Antibody Fv designs against a RelE/ParE family toxin

The target is a type II toxin-antitoxin system RelE/ParE family toxin from Alphaproteobacteria: MHLRISEDAEADLRFLRDYLNPRSPQAYQRILIAIFAAFDQLEVFPLLGREGEVAGTRELTVPRTPYRIVYSLPNAYFLDVERVLHGSLRYPSDED

The starting Fv, numbered sequentially along each chain: VH: QITLKESGPTLVKPTQTLTLTCTFSGFRGPIDFMRASWIRQPPGKALEWLASIGVSNNAYYNPSLKSRLTVTKDTSKNQVVLTMTNMDPVDTATYYCARDRTGYFNYWGQGTLVTVSS VL: DIQMTQSPSSLSTSVGDRVTITCRASQDISDDLAWYQQKPGKAPKLLIYDADTLESGVASRFSGSGSGTDFTFTISSLQPEDVATYFCQQHYRIPYTFGQGTKLEIK

Predicted complex (target, then binder):
């Protein structure tokens, strides 16, 4: 599978960097490496995550971090990362 | 807000290696998490997708050109670099870099014409 | 590779007219189709993605429809600034492939 990333997921990663890197560059590097390793695993094992809260999505907890990856499988060729969320954040957000 | 600009040689001799650089500006911080693609357009012909580079520096190549292409990302310089080996006159084209959403391209550089001739 | 065939190859019509351009994929691409406008000497500009979703900042006179293999691009009322070449592009799988284009002119 080829992994792509949505604009929302890019923004999630920028927010993570802007929060963690000034506070602890070491924690930022460790967490980013773990997230990228999880992306690599999802390219090989796209069904590794559980069924997500939003219909048509799946979720994978990133080991030894408080983050989870929300992703979708739009076809047999691509895996789309929809969000990268801290475990305390709600998903989906309150849209009602 | 995001702008892209291609730079590199405009004239290349057959068999030489082309190196093009795409420089990004107008977004927050380094390009660590952005995806980018290279697309070319021979004069009067259709666009041809060449390669994409992703978040974790995984690159994807047009299979017809894969052996000749390398794409890298240098986040410290906000640059994506295309290398294309063994250039031929049929490779004469305008080369574009673009921001790659999910396979469609919403921001494009201005393009650079590369002519391959003796 | 997925081949994209556009029709017509060129079109000449009047300001205010409705314009329709078609694109056919050699296999089912779901709704993973984009439309671009390209003016001479300029980079392409994204107008539509996912067959029918208008890119932010694009005029509402542009629209798209279709799924599977047959897709249609429409300009509801042609404006002078719409003189350009229009391309379809599938984003269903790599290699991403483009149509040959439709050159639109005003009479």
């Amino acid at each position: 599978m080829h992994l792509r990333i949505s604009e929302d997921a890019e923004a999630d990663l920028r927010f993570l960097r802007d929060y963690l890197n000034p506070r602890s560059p070491q924690a930022y590097q460790r967490i980013l490496i773990a997230i990228f390793a999880a992306f690599d695993q999802l390219e090989v094992f796209p069904l590794l995550g559980r069924e997500g809260e939003v219909a048509g999505t799946r979720e994978l907890t990133v080991p030894r971090t408080p983050y989870r990856i929300v992703y979708s499988l739009p076809n047999a060729y691509f895996l789309d990362v929809e969000r990268v969320l801290h475990g305390s954040l709600r998903y989906p957000s309150d849209e009602d | 807000q995001i702008t892209l600009k291609e730079s590199g040689p405009t004239l290349v001799k057959p068999t030489q290696t082309l190196t093009l650089t795409c420089t990004f500006s107008g977004f927050r911080g380094p390009i660590d998490f952005m995806r980018a693609s290279w697309i070319r357009q021979p004069p009067g012909k259709a666009l041809e997708w060449l390669a994409s580079i992703g978040v974790s520096n995984n690159a994807y190549y047009n299979p017809s050109l894969k052996s000749r292409l390398t794409v890298t990302k240098d986040t410290s310089k906000n640059q994506v670099v295309l290398t294309m080996t063994n250039m031929d006159p049929v490779d004469t084209a305008t080369y574009y870099c673009a921001r790659d959403r999910t396979g469609y391209f919403n921001y494009w550089g201005q393009g650079t014409l590369v002519t391959v001739s003796s | 590779d997925i081949q994209m065939t556009q029709s017509p190859s060129s079109l000449s019509t009047s300001v205010g007219d409705r314009v329709t351009i078609t694109c056919r994929a050699s296999q089912d691409i779901s709704d993973d189709l984009a439309w671009y406008q390209q003016k001479p000497g300029k980079a392409p500009k994204l107008l539509i993605y996912d067959a029918d979703t208008l890119e932010s900042g694009v005029a509402s006179r542009f629209s798209g429809s279709g799924s599977g293999t047959d897709f249609t691009f429409t300009i509801s009322s042609l404006q002078p600034e719409d003189v350009a070449t229009y391309f379809c592009q599938q984003h269903y799988r790599i290699p991403y492939t483009f149509g040959q284009g439709t050159k639109l002119e005003i009479k």

Every structure and outcome here comes from predicting a complex and scoring its interface, with nothing measured.

The first design makes heavy-chain F33P. The phenylalanine, in CDR-H1, lies against target helix residues E10, L13, R14, R17, L32 and F36. The modelled interaction is about as strong as before. Proline holds no consistent contact, but heavy-chain R35 gains a salt bridge to target E10 and heavy-chain N58 a hydrogen bond to target D40, which may offset the lost packing. The starting Fv remains the parent, the design on which edits are made.

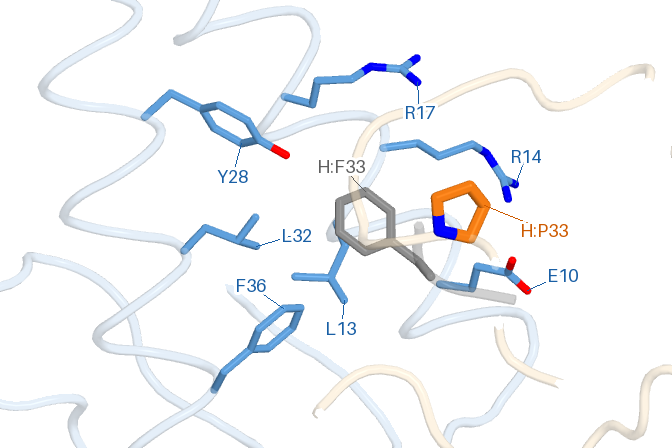
Heavy-chain F33P, with the old side chain gray, the new one orange and target residues, including L13, R17 and F36, blue. Only one of the repeated predictions is pictured each time, with dashes for its possible hydrogen bonds; some don't hold up in repeat predictions, and the text doesn't count them.

Heavy-chain Y60R replaces a CDR-H2 tyrosine that rests on target H2 and hydrogen bonds to target E43 and the backbone of target L3. This design is inferior by the score. Arginine packs and hydrogen bonds with H2 and forms a salt bridge with E43, but the bond to L3 is gone. Charge pairing apparently cannot replace the ring's fit against this strand.

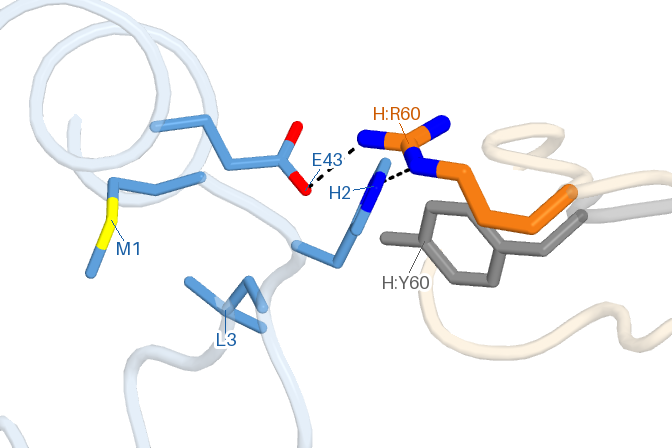
Heavy-chain Y60R beside target residues H2, L3 and E43.

In CDR-L3, light-chain Y92D changes a residue that lies against target loop residues N75 and Y77 and bonds to N75 through its backbone. The modelled interaction gets weaker. No reliable pose emerges, so lost aromatic packing is only a possible cause.

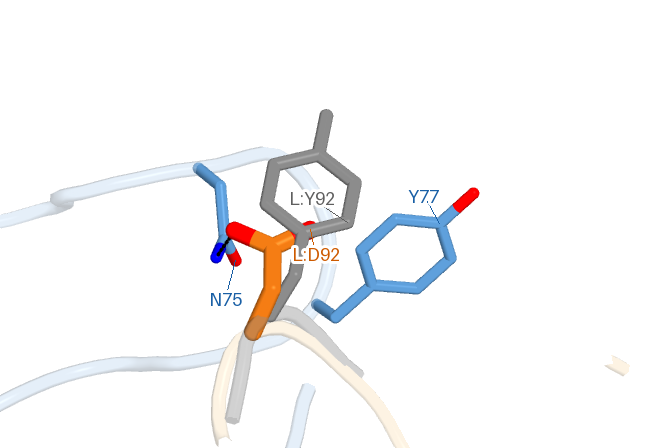
Light-chain Y92D with target N75 and Y77.

Heavy-chain F33D returns to the phenylalanine that covers target L13, L32, F36 and their charged neighbours. By the score, the design is inferior to the parent. Aspartate finds no lasting partner and the pose shifts: heavy-chain I31 reaches target L13, heavy-chain R28 bonds through its backbone to the like-charged target R17, and heavy-chain Y60 loses its hydrogen bonds. Since proline is tolerated, the likely problem is a charge facing a hydrophobic patch, more than the missing ring.

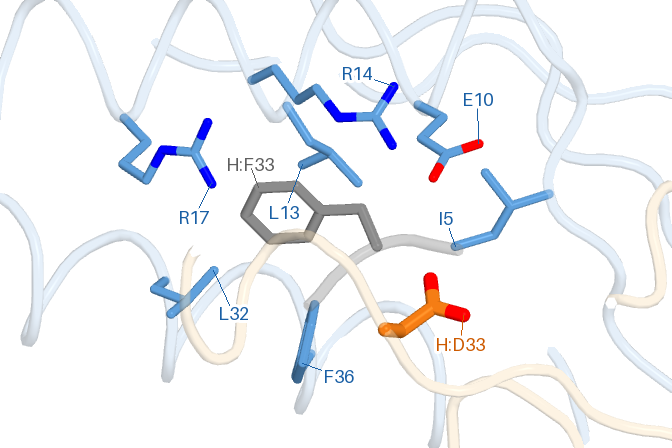
Heavy-chain F33D among target residues including L13, R17, L32 and F36.

Light-chain Y96E puts glutamate in place of a CDR-L3 tyrosine that sits against target strand residue F78. The modelled interaction becomes much weaker, and the binder's placement is uncertain. Trading an aromatic contact for a carboxylate beside a nonpolar ring is plausibly costly.

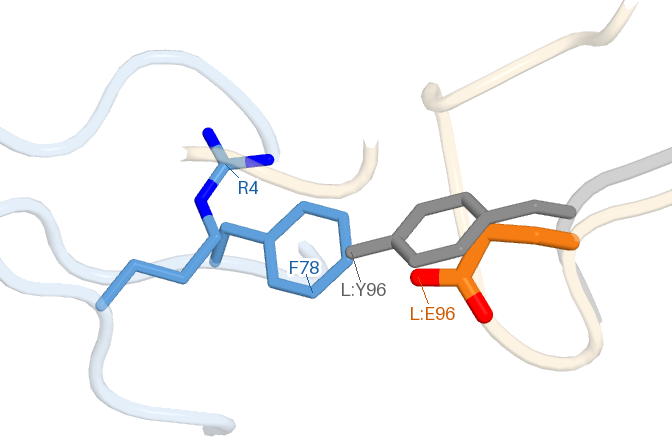
Light-chain Y96E near target R4 and F78.

Heavy-chain M34N alters a CDR-H1 methionine that only grazes target E10 and R14. The design is far inferior by the score and has no dependable pose. Such faint contacts do not explain the loss; methionine may instead support the loop from within the antibody.

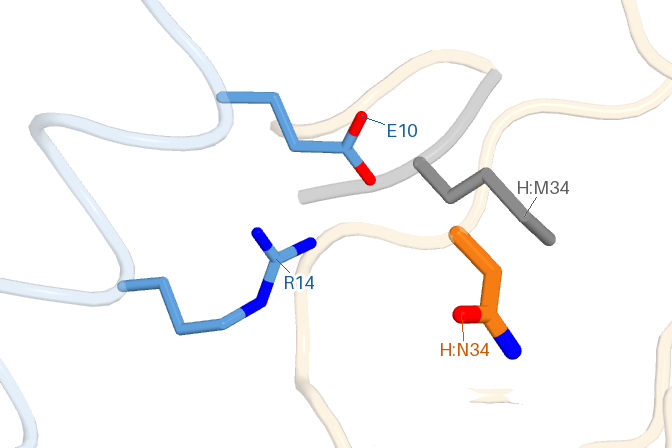
Heavy-chain M34N with target E10 and R14.

Light-chain H91F swaps a CDR-L3 histidine in marginal contact with target R4 and F78. The score is essentially unchanged. Phenylalanine makes a hydrogen bond to R4 through its backbone, but the ring itself seems to add little.

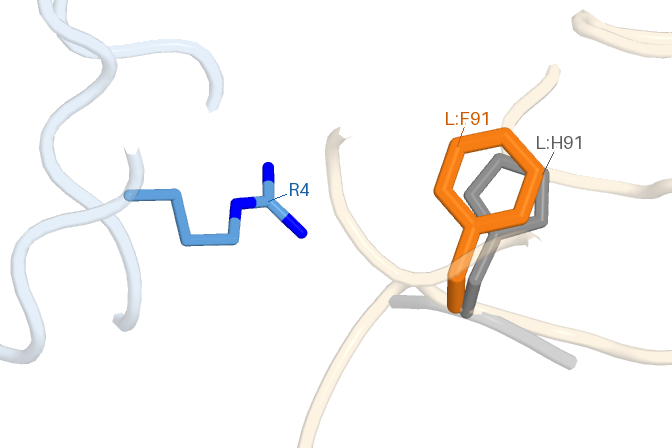
Light-chain H91F next to target R4.

Light-chain Y92W enlarges the ring that meets target N75 and Y77. This design is level with the parent by the score. Tryptophan keeps the packing and backbone bond at N75 while giving up Y77. Taken with the aspartate result, this suggests that the site suits an aromatic residue, with no reward for extra size.

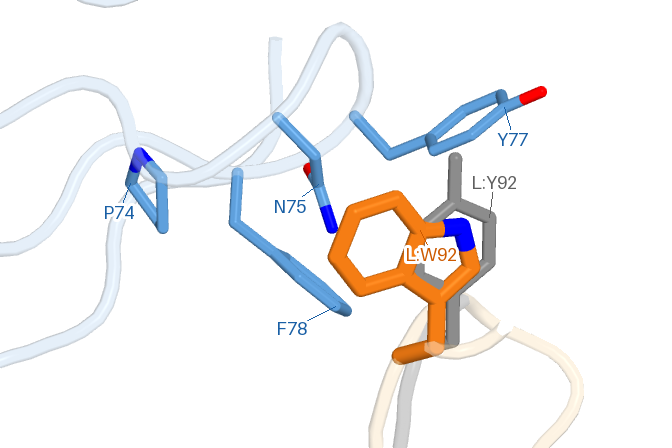
Light-chain Y92W alongside target P74, N75, Y77 and F78.

Heavy-chain S56T adds a methyl group to a CDR-H2 serine that touches target F36. The modelled interaction gets stronger. Threonine reaches both F36 and F39, a helical turn apart, and fuller coverage of this aromatic patch probably accounts for the gain, even though heavy-chain R99 now sits near the like-charged target R14. The S56T design becomes the parent.

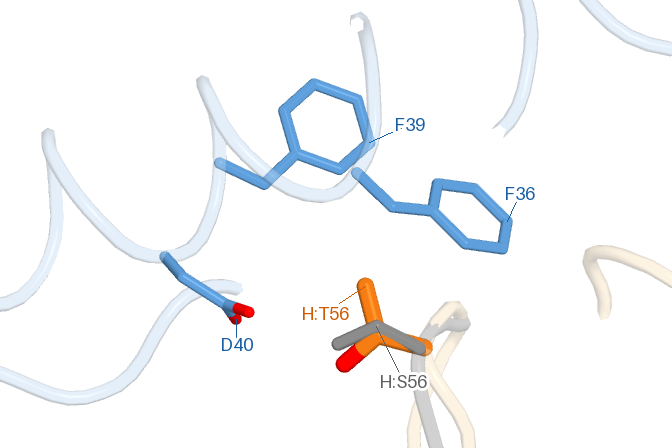
Heavy-chain S56T with target F36, F39 and D40.

On that parent, heavy-chain P30N replaces a CDR-H1 proline that now just brushes target R17. The modelled interaction holds steady. Asparagine hydrogen bonds to R17, but such a bond may gain little over those both groups could make with water. The edit is not kept.

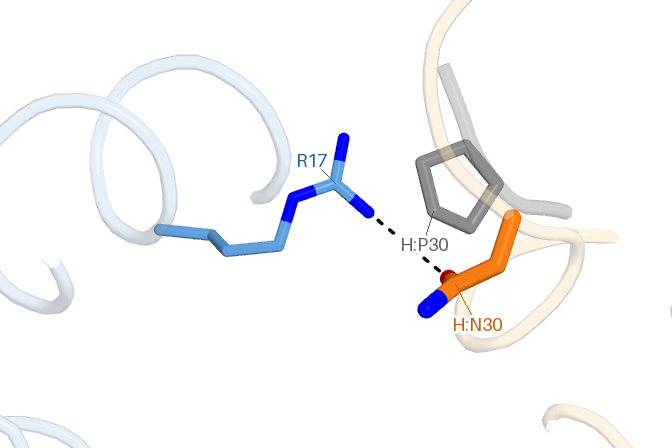
Heavy-chain P30N beside target R17.

Light-chain R93W exchanges a CDR-L3 arginine that lies along target Y77. The result is far inferior by the score. Tryptophan contacts target N75 as well as Y77, but its neighbours rearrange: light-chain Y92 leaves Y77, and light-chain I94 moves from target H2 to Y77. Heavy-chain D32 also loses a salt bridge to target R17, although heavy-chain R28 gains a backbone bond there. The bulky ring seems to win its contacts at the expense of the wider interface.

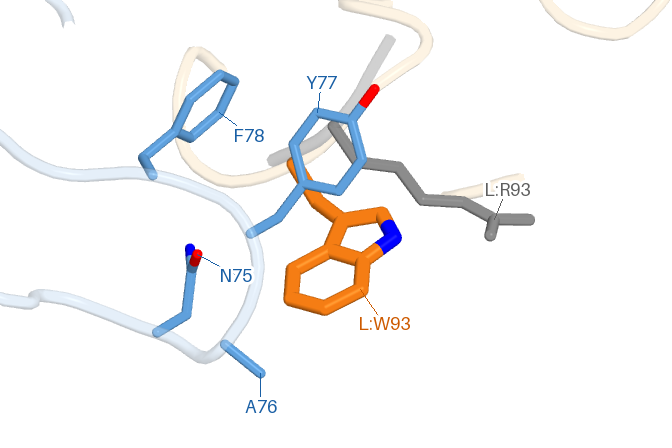
Light-chain R93W with target N75, A76, Y77 and F78.

In CDR-H3, heavy-chain T102R changes a threonine that packs against target R4 and hydrogen bonds to it through the backbone. This design is superior by the score. Arginine preserves both contacts and adds a salt bridge to target E82, while heavy-chain N58 picks up a hydrogen bond to target D40. A long, positive side chain probably suits the acidic surface beside R4. The parent now carries heavy-chain S56T/T102R.

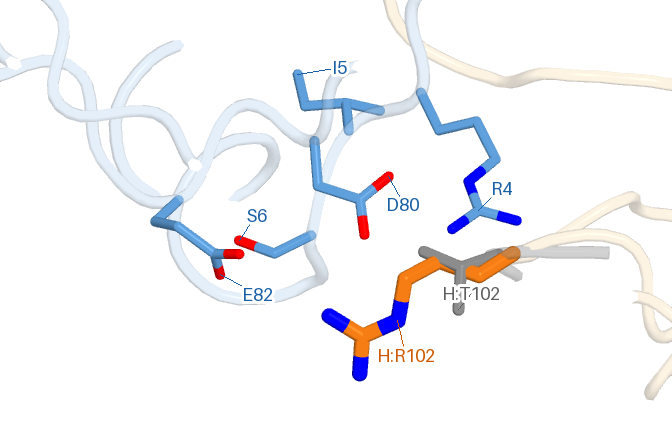
Heavy-chain T102R near target residues including R4, D80 and E82.

Heavy-chain R28D reverses the charge of a CDR-H1 residue that skims target R14 and R17. The score shows no real difference, and the parent stays. Aspartate makes only glancing contact with R14, perhaps too little for opposite charges to help. Heavy-chain R102 loses its bridge to target E82 with no net penalty, so that pair may not be the whole reason for the benefit of T102R.

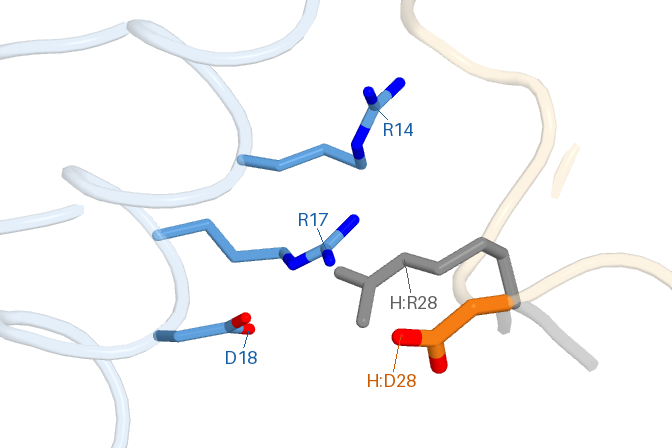
Heavy-chain R28D with target R14, R17 and D18.

Heavy-chain P30I revisits the proline at the fringe of target R17. The modelled interaction grows stronger. Isoleucine has no persistent target contact, but the backbone of adjacent heavy-chain G29 now hydrogen bonds to R17, suggesting an effect on loop shape. Removing proline is unlikely to be enough, since asparagine brings no gain on the earlier parent; the branched, nonpolar side chain may help settle the loop. The edit joins the parent.

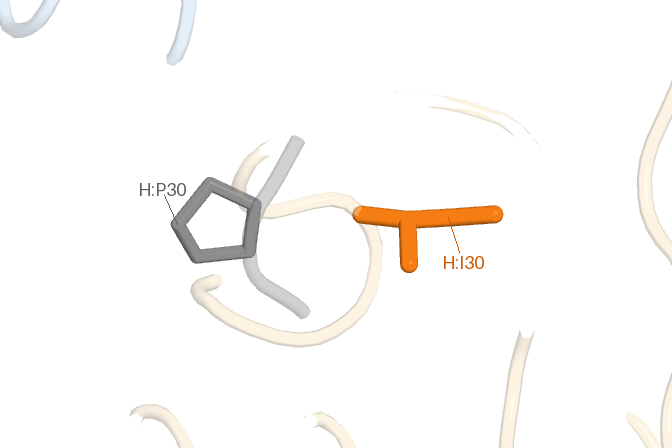
Heavy-chain P30I, with the old binder laid onto the new pose and no target residue near enough to draw.

Heavy-chain R28D is then made on this new parent, where the arginine has only faint contact with target R17. The two designs are about equal by the score. Aspartate stays just as peripheral, which probably explains the tie, although heavy-chain R99 gains a salt bridge to target E7. The edit is left out.

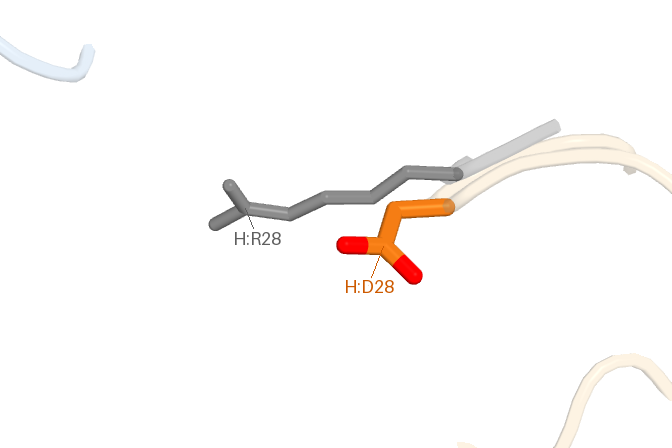
Heavy-chain R28D in close-up, with no target residue close enough to be shown.

The best design overall is heavy-chain P30I/S56T/T102R with the light chain unchanged. It is far superior to the start by the score, and its interface is predicted with confidence.

Its sequence: VH: QITLKESGPTLVKPTQTLTLTCTFSGFRGIIDFMRASWIRQPPGKALEWLASIGVTNNAYYNPSLKSRLTVTKDTSKNQVVLTMTNMDPVDTATYYCARDRRGYFNYWGQGTLVTVSS VL: DIQMTQSPSSLSTSVGDRVTITCRASQDISDDLAWYQQKPGKAPKLLIYDADTLESGVASRFSGSGSGTDFTFTISSLQPEDVATYFCQQHYRIPYTFGQGTKLEIK

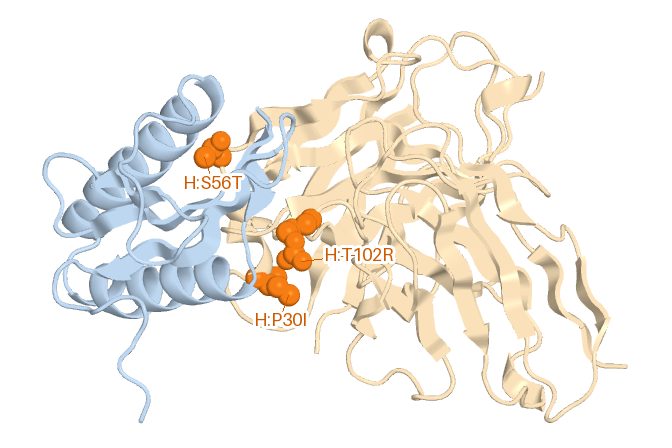
The whole final complex, with the target pale blue, the binder pale orange and the heavy-chain P30I/S56T/T102R side chains as orange spheres.

On the target's helices, the predictions favor compact, branched side chains at heavy-chain V55 and T56 against target F36 and F39, with polar heavy-chain N58 and Y60 bonding to the nearby acids. Heavy-chain F33 covers target L13, L32 and F36, though proline is tolerated there. Complementary charges border this patch: heavy-chain R99 and R101 meet the acidic stretch at target E7 and E10, and heavy-chain D32 pairs with target R17. Isoleucine is favored at heavy-chain position 30, probably for loop shape.

Along the target's strands and loop, the predictions favor arginine at heavy-chain position 102, against target R4 and D80, and aromatic residues at light-chain positions 92 and 96, against target N75, Y77 and F78. They disfavor aspartate at heavy-chain 33 or light-chain 92, glutamate at light-chain 96, arginine at heavy-chain 60, asparagine at heavy-chain 34 and tryptophan at light-chain 93. An added hydrogen bond or opposite charge at the rim does not by itself strengthen the modelled interaction.